# Side-chain changes in a minibinder against a DUF2262 domain-containing protein

The target was a DUF2262 domain-containing protein from Eubacteriales.

Target sequence: MIKFDEELELYTTEIDGVIFTWEEEPPKDAEEQAAEAAANYRERLPEIIAFMLPSLRQMYGEVTAEEAARKIGRPSIDLDAGQVSYCEQRFDDMHIFSFEFSGDDFQELDYLSIDG

Starting minibinder: MKKFIKKFYRKFRILLFKLRRKARKLEKKGFKVVKIFRLPDGGVALLAYDRDELHIYYISPNGSFIKKKIR

In silico complex, binder last:
């Protein structure tokens, strides 16, 4: 289930449309932790979208919450670093979005970046 | 043509992702990450400060990782 991705040079897995990454061999309970985090991500998604919207609007013009939810794509989550990235976003071909989080249910979100 | 262009942008976004992950590690070490940006050659670079030292981290278009210090 957890596999090493040679191109990314990361251990990866996907649970319910959420990608998880580890730089080192994951701990034995990693899949359980990832499953819990995937559920928390989905439950918190409206708040995550609201957090991202001001930056998305500055970059892409008028963007609704529904459009953002549809276009940001699968997140890649690094639980150790507290970082979420969107490498599959569909607003354009040239950028990724990333933000940082703390806590175990994405309550504190900060430092949204649009890199490209 | 479209398939080739999409493959290029996918590879480009992977390079950005690798540098954004590096930026997070540097921030945890106390660096101030200034910018991640494209280079004319198709590579990507990360600019960060550690107190008075400026660092550039570079991934070439072929994926090779290179660290440069600029003082």
């Amino acid at each position: 289930m957890i596999k090493f991705d040679e191109e990314l040079e990361l251990y990866t897995t996907e649970i319910d449309g959420v990608i998880f990454t580890w730089e080192e061999e994951p701990p034995k309970d990693a899949e359980e932790q990832a499953a819990e985090a995937a559920a928390n991500y989905r439950e918190r998604l409206p708040e995550i979208i609201a957090f991202m919207l001001p930056s998305l609007r500055q970059m892409y013009g008028e963007v609704t919450a529904e459009e953002a939810a549809r276009k940001i794509g699968r997140p890649s989550i690094d639980l150790d670093a507290g970082q979420v990235s969107y490498c599959e976003q569909r607003f354009d071909d040239m950028h990724i979005f990333s933000f940082e989080f703390s806590g175990d249910d994405f309550q504190e979100l900060d430092y949204l970046s649009i890199d490209g | 043509m479209k398939k080739f262009i999409k493959k290029f942008y996918r590879k480009f976004r992977i390079l950005l992702f690798k540098l954004r992950r590096k930026a997070r590690k540097l921030e945890k070490k106390g660096f101030k990450v200034v910018k991640i940006f494209r280079l004319p050659d198709g590579g990507v670079a990360l600019l960060a400060y550690d107190r008075d030292e400026l660092h550039i981290y570079y991934i070439s278009p072929n994926g090779s990782f290179i660290k440069k210090k600029i003082r």

The structures and outcomes described here were computed rather than measured, so every statement about binding is a prediction.

## The first strand and the early helix

Trial 1 made the change I36A in the starting design, and predicted affinity fell. I36, on the binder's first strand, had rested against target D115, whereas alanine made no steady contact. On the binder's first helix, L16 also lost its packing against target D115, and R20 its packing against target S98. The branched isoleucine probably helped to seat this part of the interface, which a single methyl group could not do.

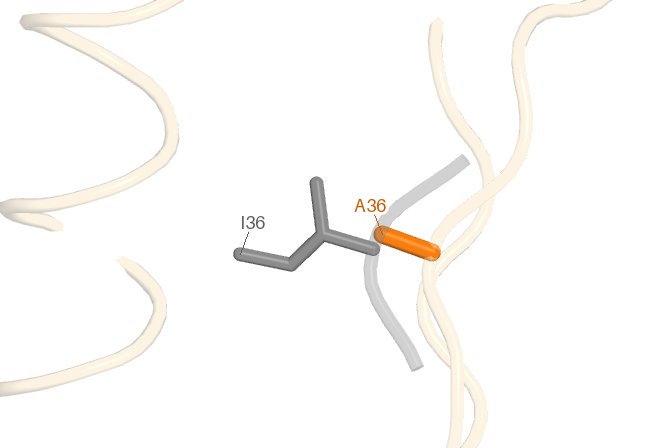
The I36A change, with the old binder laid onto the new pose and no target residue near enough to draw; close-ups show the old side chain in gray, the new one in orange and target residues in blue. The close-ups each come from a single predicted structure, whose polar contacts are dashed; a bond that most other predictions lack is treated as absent in the text.

In trial 2, R10E left predicted affinity about the same, and the starting design remained the running best. Binder R10, on the first helix, had formed a salt bridge with E7 in a target loop. Glutamate had no lasting partner. Since even a charge reversal was tolerated, the bridge seemed to contribute little, as is common for ion pairs exposed to water.

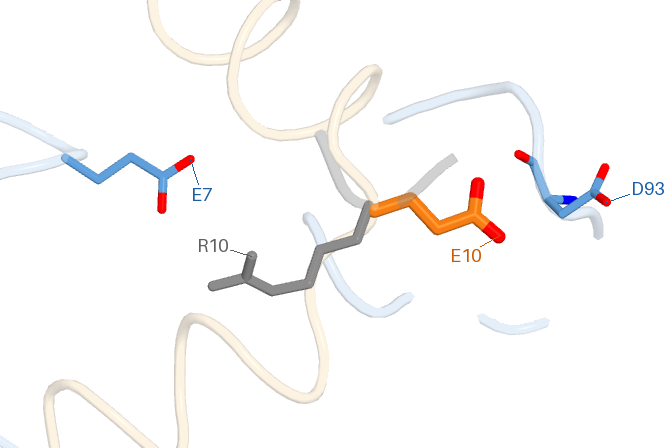
The R10E change beside target E7 and D93.

Trial 3 introduced I36N, which ranked far worse than the running best. Asparagine did not keep the contact with target D115. Binder L16 again came away from that residue, and binder R20 lost both its packing on target S98 and its hydrogen bond to target S113. Together with trial 1, this suggested that position 36 needed nonpolar bulk, and that a polar amide was an even poorer substitute than a small side chain.

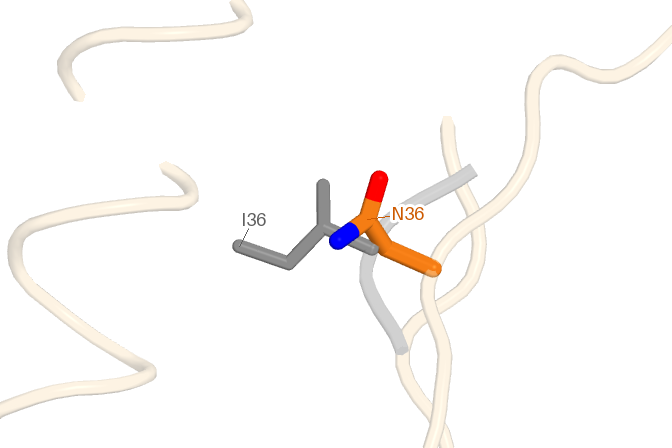
The I36N change, with the old binder laid onto the new pose and no target residue within drawing range.

## The helix against the target's strands and loops

With L16A and K18E together in trial 4, predicted affinity was far lower. The variant could not be placed on the target with confidence, so its contacts were unknown. Binder L16 had lain against target I96, D115 and G116, while binder K18 had touched target L8 and donated a hydrogen bond to the backbone of target E7. Alanine would remove most of the hydrophobic contact, and glutamate would replace a donor with a negative charge near an acidic loop. Either change could have been responsible.

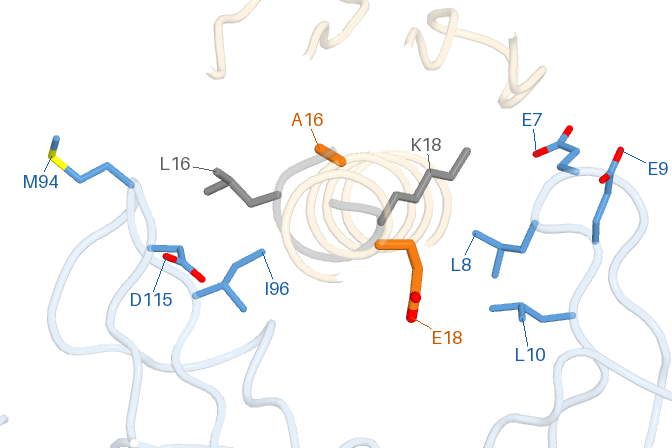
The K18E and L16A changes, with target residues including E7, L8, I96 and D115.

Trial 5 paired R13Y with F17I and ranked worse. Binder R13 had hydrogen-bonded to the target backbone at C87, Q89 and D93, and had packed against target D93 and I96. Tyrosine lay against target C87 and I96 without those bonds. The ring of binder F17 had covered target L8, L10, S76, S85 and C87, of which isoleucine reached only S85. The binder also shifted, and its Y9 left target D93 and M94. An aromatic ring plausibly suited that broad patch better than isoleucine, although this trial could not separate the two changes.

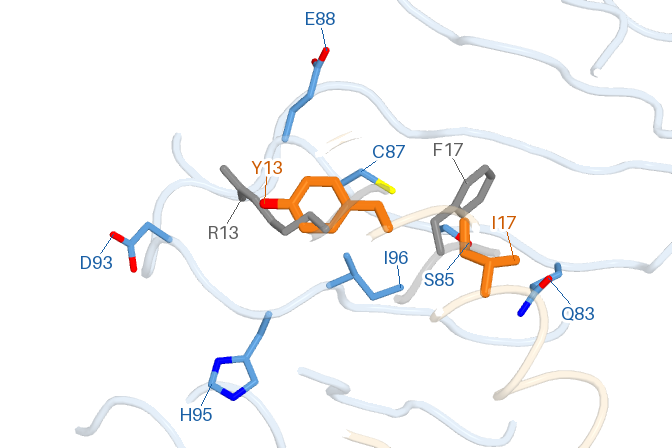
The R13Y and F17I changes, with target residues including S85, C87, D93 and I96.

Trial 6 combined I14R and K28E, and predicted affinity fell steeply. No reliable binding arrangement emerged. In the running best, binder I14 had nestled against target E7 and L8, and binder K28 had touched target A81 and hydrogen-bonded to its backbone. Arginine may have been a poor partner for the nonpolar target L8, and glutamate could not donate a hydrogen bond as lysine had. Their separate effects remained unknown.

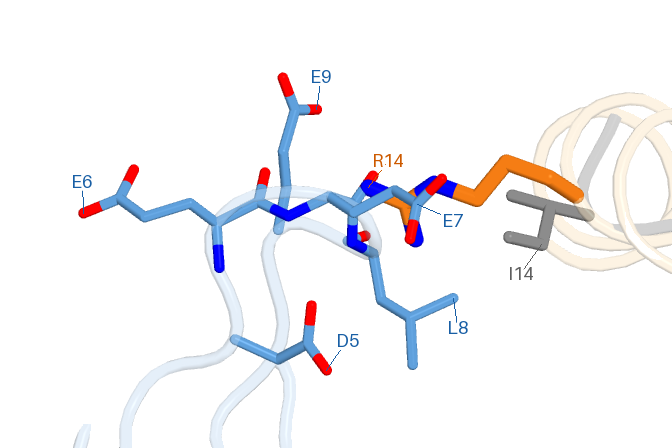
The I14R variant laid onto the earlier design's pose, beside the target segment from D5 to E9.

R21L and R24N, tested together in trial 7, gave a lower predicted affinity. Binder R21 had formed salt bridges with target E23 and D78, hydrogen-bonded to target T21 and packed against target L10. Leucine preserved only the packing. Binder R24 had spanned target A81, Q83 and E100, with a backbone hydrogen bond to A81 and a salt bridge to E100, whereas asparagine offered just a hydrogen bond to E100. This acidic stretch of the target appeared to favor long, positively charged side chains at one or both positions.

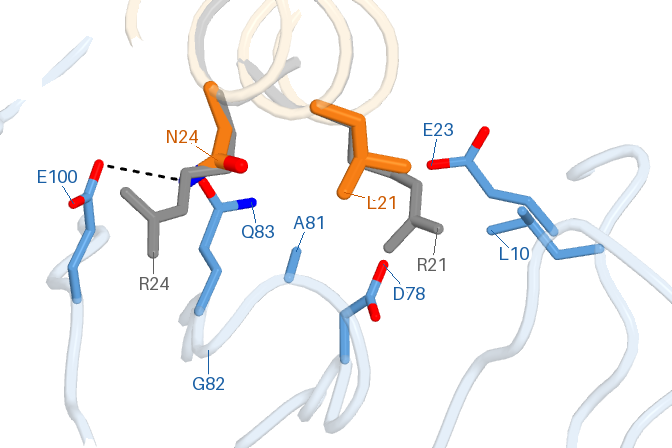
The R21L and R24N changes, with target residues including L10, E23, D78, A81 and E100.

## The strand near target M94 and G116, and the helix arginines

Trial 8 made the change R38N, and predicted affinity hardly moved. R38, on the binder's first strand, had lain against target M94 and G116 without forming a salt bridge. Asparagine kept only the contact with G116. Neither the positive charge nor the reach to M94 seemed necessary, and the starting design stayed the running best.

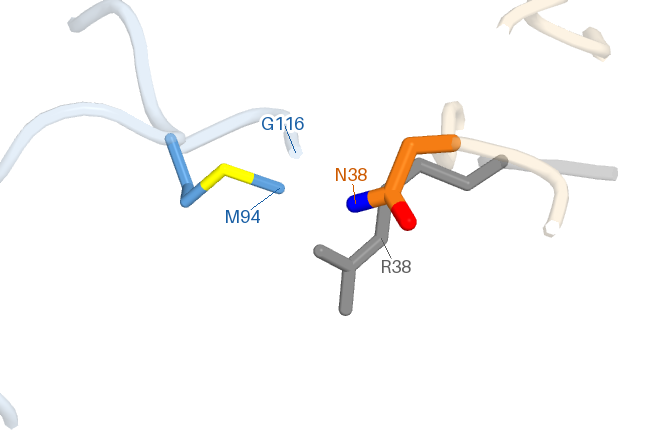
The R38N change beside target M94 and G116.

In trial 9, R21K with R38Y ranked worse. Lysine at binder position 21 packed against target L10 and E23 and kept the salt bridge to target D78, but lost the bridge to E23 and the hydrogen bond to target T21. Tyrosine at binder position 38 touched target M94 and G116 and added a hydrogen bond to the M94 backbone, while binder F12 lost its contact with that methionine. Lysine may have engaged the acidic patch less fully than the forked arginine head, or the new ring may have displaced its neighbor.

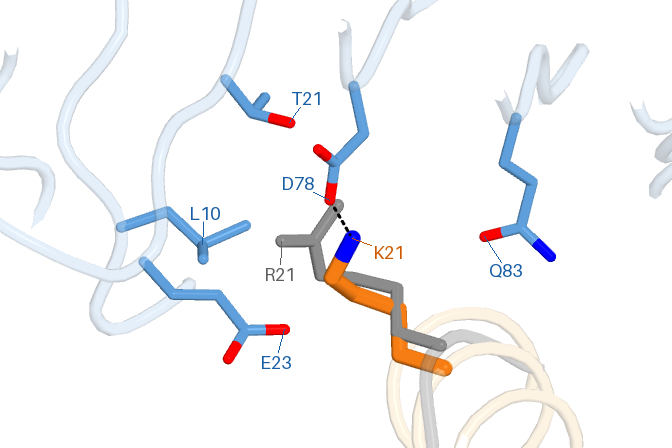
The R21K change, with target L10, T21, E23, D78 and Q83.

Predicted affinity with R38F, the single change of trial 10, was lower than that of the running best. The phenylalanine only grazed target G116 and no longer reached target M94, and binder R20 lost its packing on target S98. Asparagine had given up M94 without penalty, so that loss was an unlikely explanation. A bulky, rigid ring may simply have fitted this site poorly.

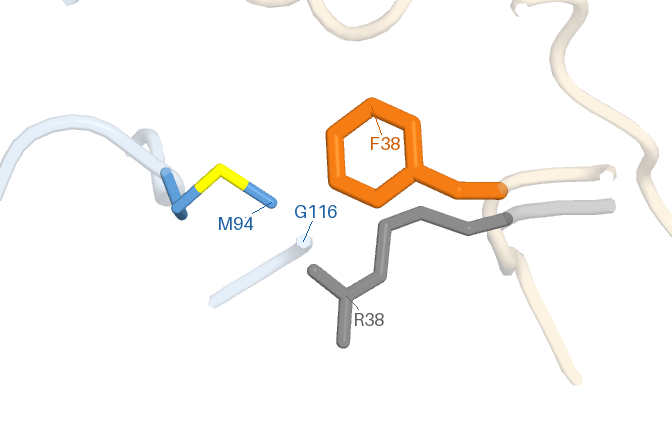
The R38F change next to target M94 and G116.

Trial 11 joined R13E to R38H and ranked far worse. The prediction did not settle on a trustworthy complex. Glutamate at binder position 13 could not donate arginine's hydrogen bonds to the target backbone, and it brought a negative charge toward target D93. Histidine put another ring at binder position 38, where arginine had met target M94 and G116.

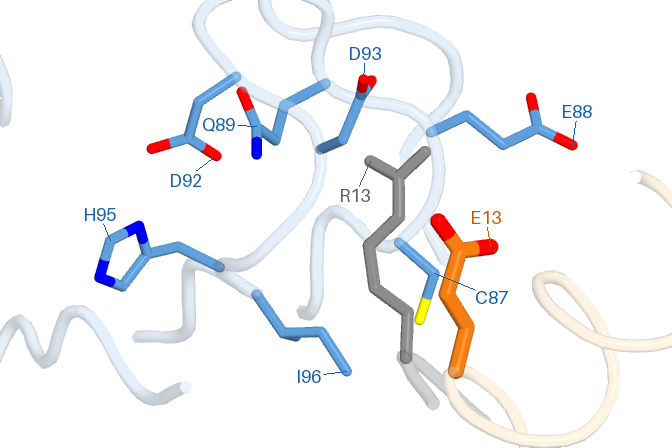
The R13E change of trial 11, with target residues including C87, Q89, D93 and I96.

Trial 12 tested R13E alone, and predicted affinity was essentially unchanged, so it was not carried forward. Glutamate lost the backbone hydrogen bonds but packed against target C87 and I96, and binder I36 gained a backbone hydrogen bond with target G116. The arginine's bonds were therefore apparently dispensable in this setting. By inference, the drop in trial 11 came from R38H or from the combination, and F17I became the likelier cause in trial 5, although tyrosine at position 13 was never tested alone.

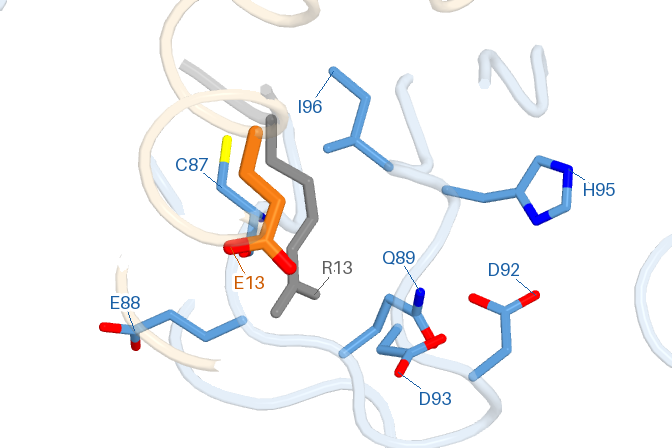
The R13E change of trial 12, with nearby target residues including C87, D92, D93 and I96.

With R38A in trial 13, predicted affinity rose, and this variant became the running best. Alanine gave up target M94 and only brushed target G116. Binder R13 and K28 also lost their hydrogen bonds to the backbone of target Q89 and A81, respectively. The contacts did not explain the gain. One reading consistent with the series was that position 38 benefited from staying small: arginine and asparagine were tolerated, while every variant with a ring there ranked worse, though only phenylalanine was tested alone.

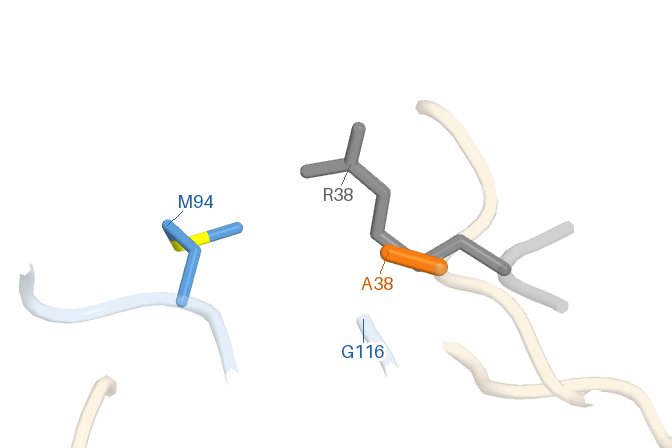
The R38A change, shown with target M94 and G116.

Trial 14 added K35N to the R38A design, and the two ranked about equally. Neither lysine nor asparagine at this position on the binder's first strand made steady contact with the target, which fitted the neutral result. The change was not kept.

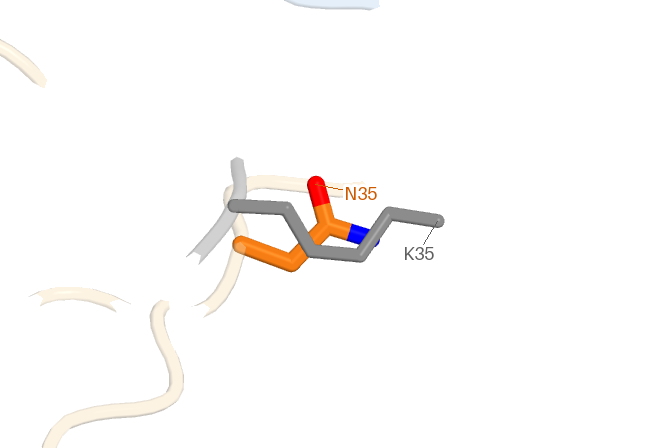
The K35N change, with no target residue close enough to appear.

## The flanks of the helix and the adjoining strand

Trial 15 introduced F12L and E27R into the R38A design, and predicted affinity was far higher. Leucine at binder position 12 packed against target M94, as phenylalanine had. Binder E27 had sat close to the like charge of target E100. Arginine instead formed a salt bridge with E100, and both hydrogen-bonded to and packed against target Y111. Binder R24 gave up its own bridge to target E100 but stayed in contact with it. Turning repulsion into attraction was the most plausible source of the gain, although neither change was tested alone. Both were carried into the new running best.

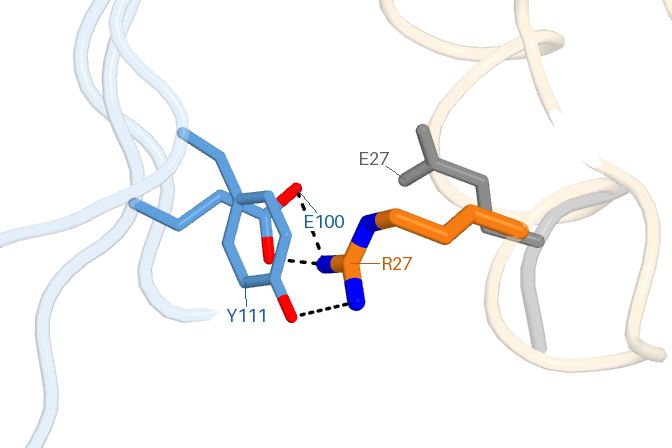
The E27R change, with target E100 and Y111.

In trial 16, F4E and I36A were made in that design, and predicted affinity fell sharply. Binder position 4, early in the first helix, had no steady target contact with either side chain. Alanine at binder position 36 only skimmed target D115 and G116, where isoleucine had packed against D115. I36A alone had already ranked worse in the starting design. F4E may have added a cost by disturbing the binder's own packing, but the interface contacts could not show this.

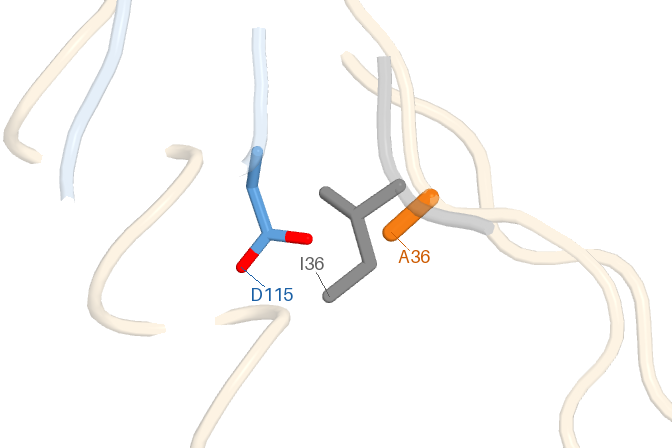
The I36A change beside target D115.

## The interface as a whole

The best design overall came from trial 15 and carried F12L, E27R and R38A. It ranked far better than the starting design, and its interface was predicted with confidence.

Final minibinder: MKKFIKKFYRKLRILLFKLRRKARKLRKKGFKVVKIFALPDGGVALLAYDRDELHIYYISPNGSFIKKKIR

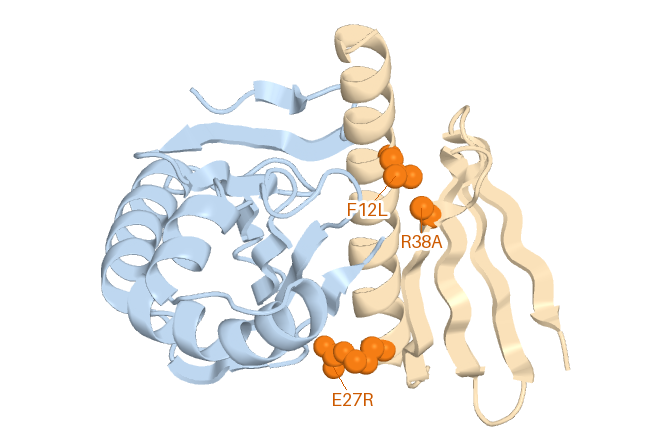
The whole final complex, with the target in pale blue, the binder in pale orange and side chains that differ from the start as orange spheres.

The predictions favored a binder helix with a hydrophobic center and long, positively charged side chains facing the target's acids. Binder I14, L16 and F17 covered target L8, L10, I96 and their neighbors, and binder L12 met target M94. Binder R20 paired with target D115, R21 with target E23 and D78, K25 with target E23, and R27 with target E100 and Y111, while R24 lay across target A81 and Q83. Support for these positions came from paired changes or from contacts alone, so their individual weights were uncertain.

Single changes gave clearer guidance on the binder's strand, where the predictions favored nonpolar isoleucine at position 36 and small alanine at position 38. Binder positions 10, 13 and 35 each tolerated a substitution, so not every salt bridge or hydrogen bond needed preserving. The predictions argued against a small or polar residue at 36 and an aromatic ring at 38. More tentatively, they argued against trimming the hydrophobic center, shortening the arginines at 21 and 24, or placing an acidic side chain next to target E100.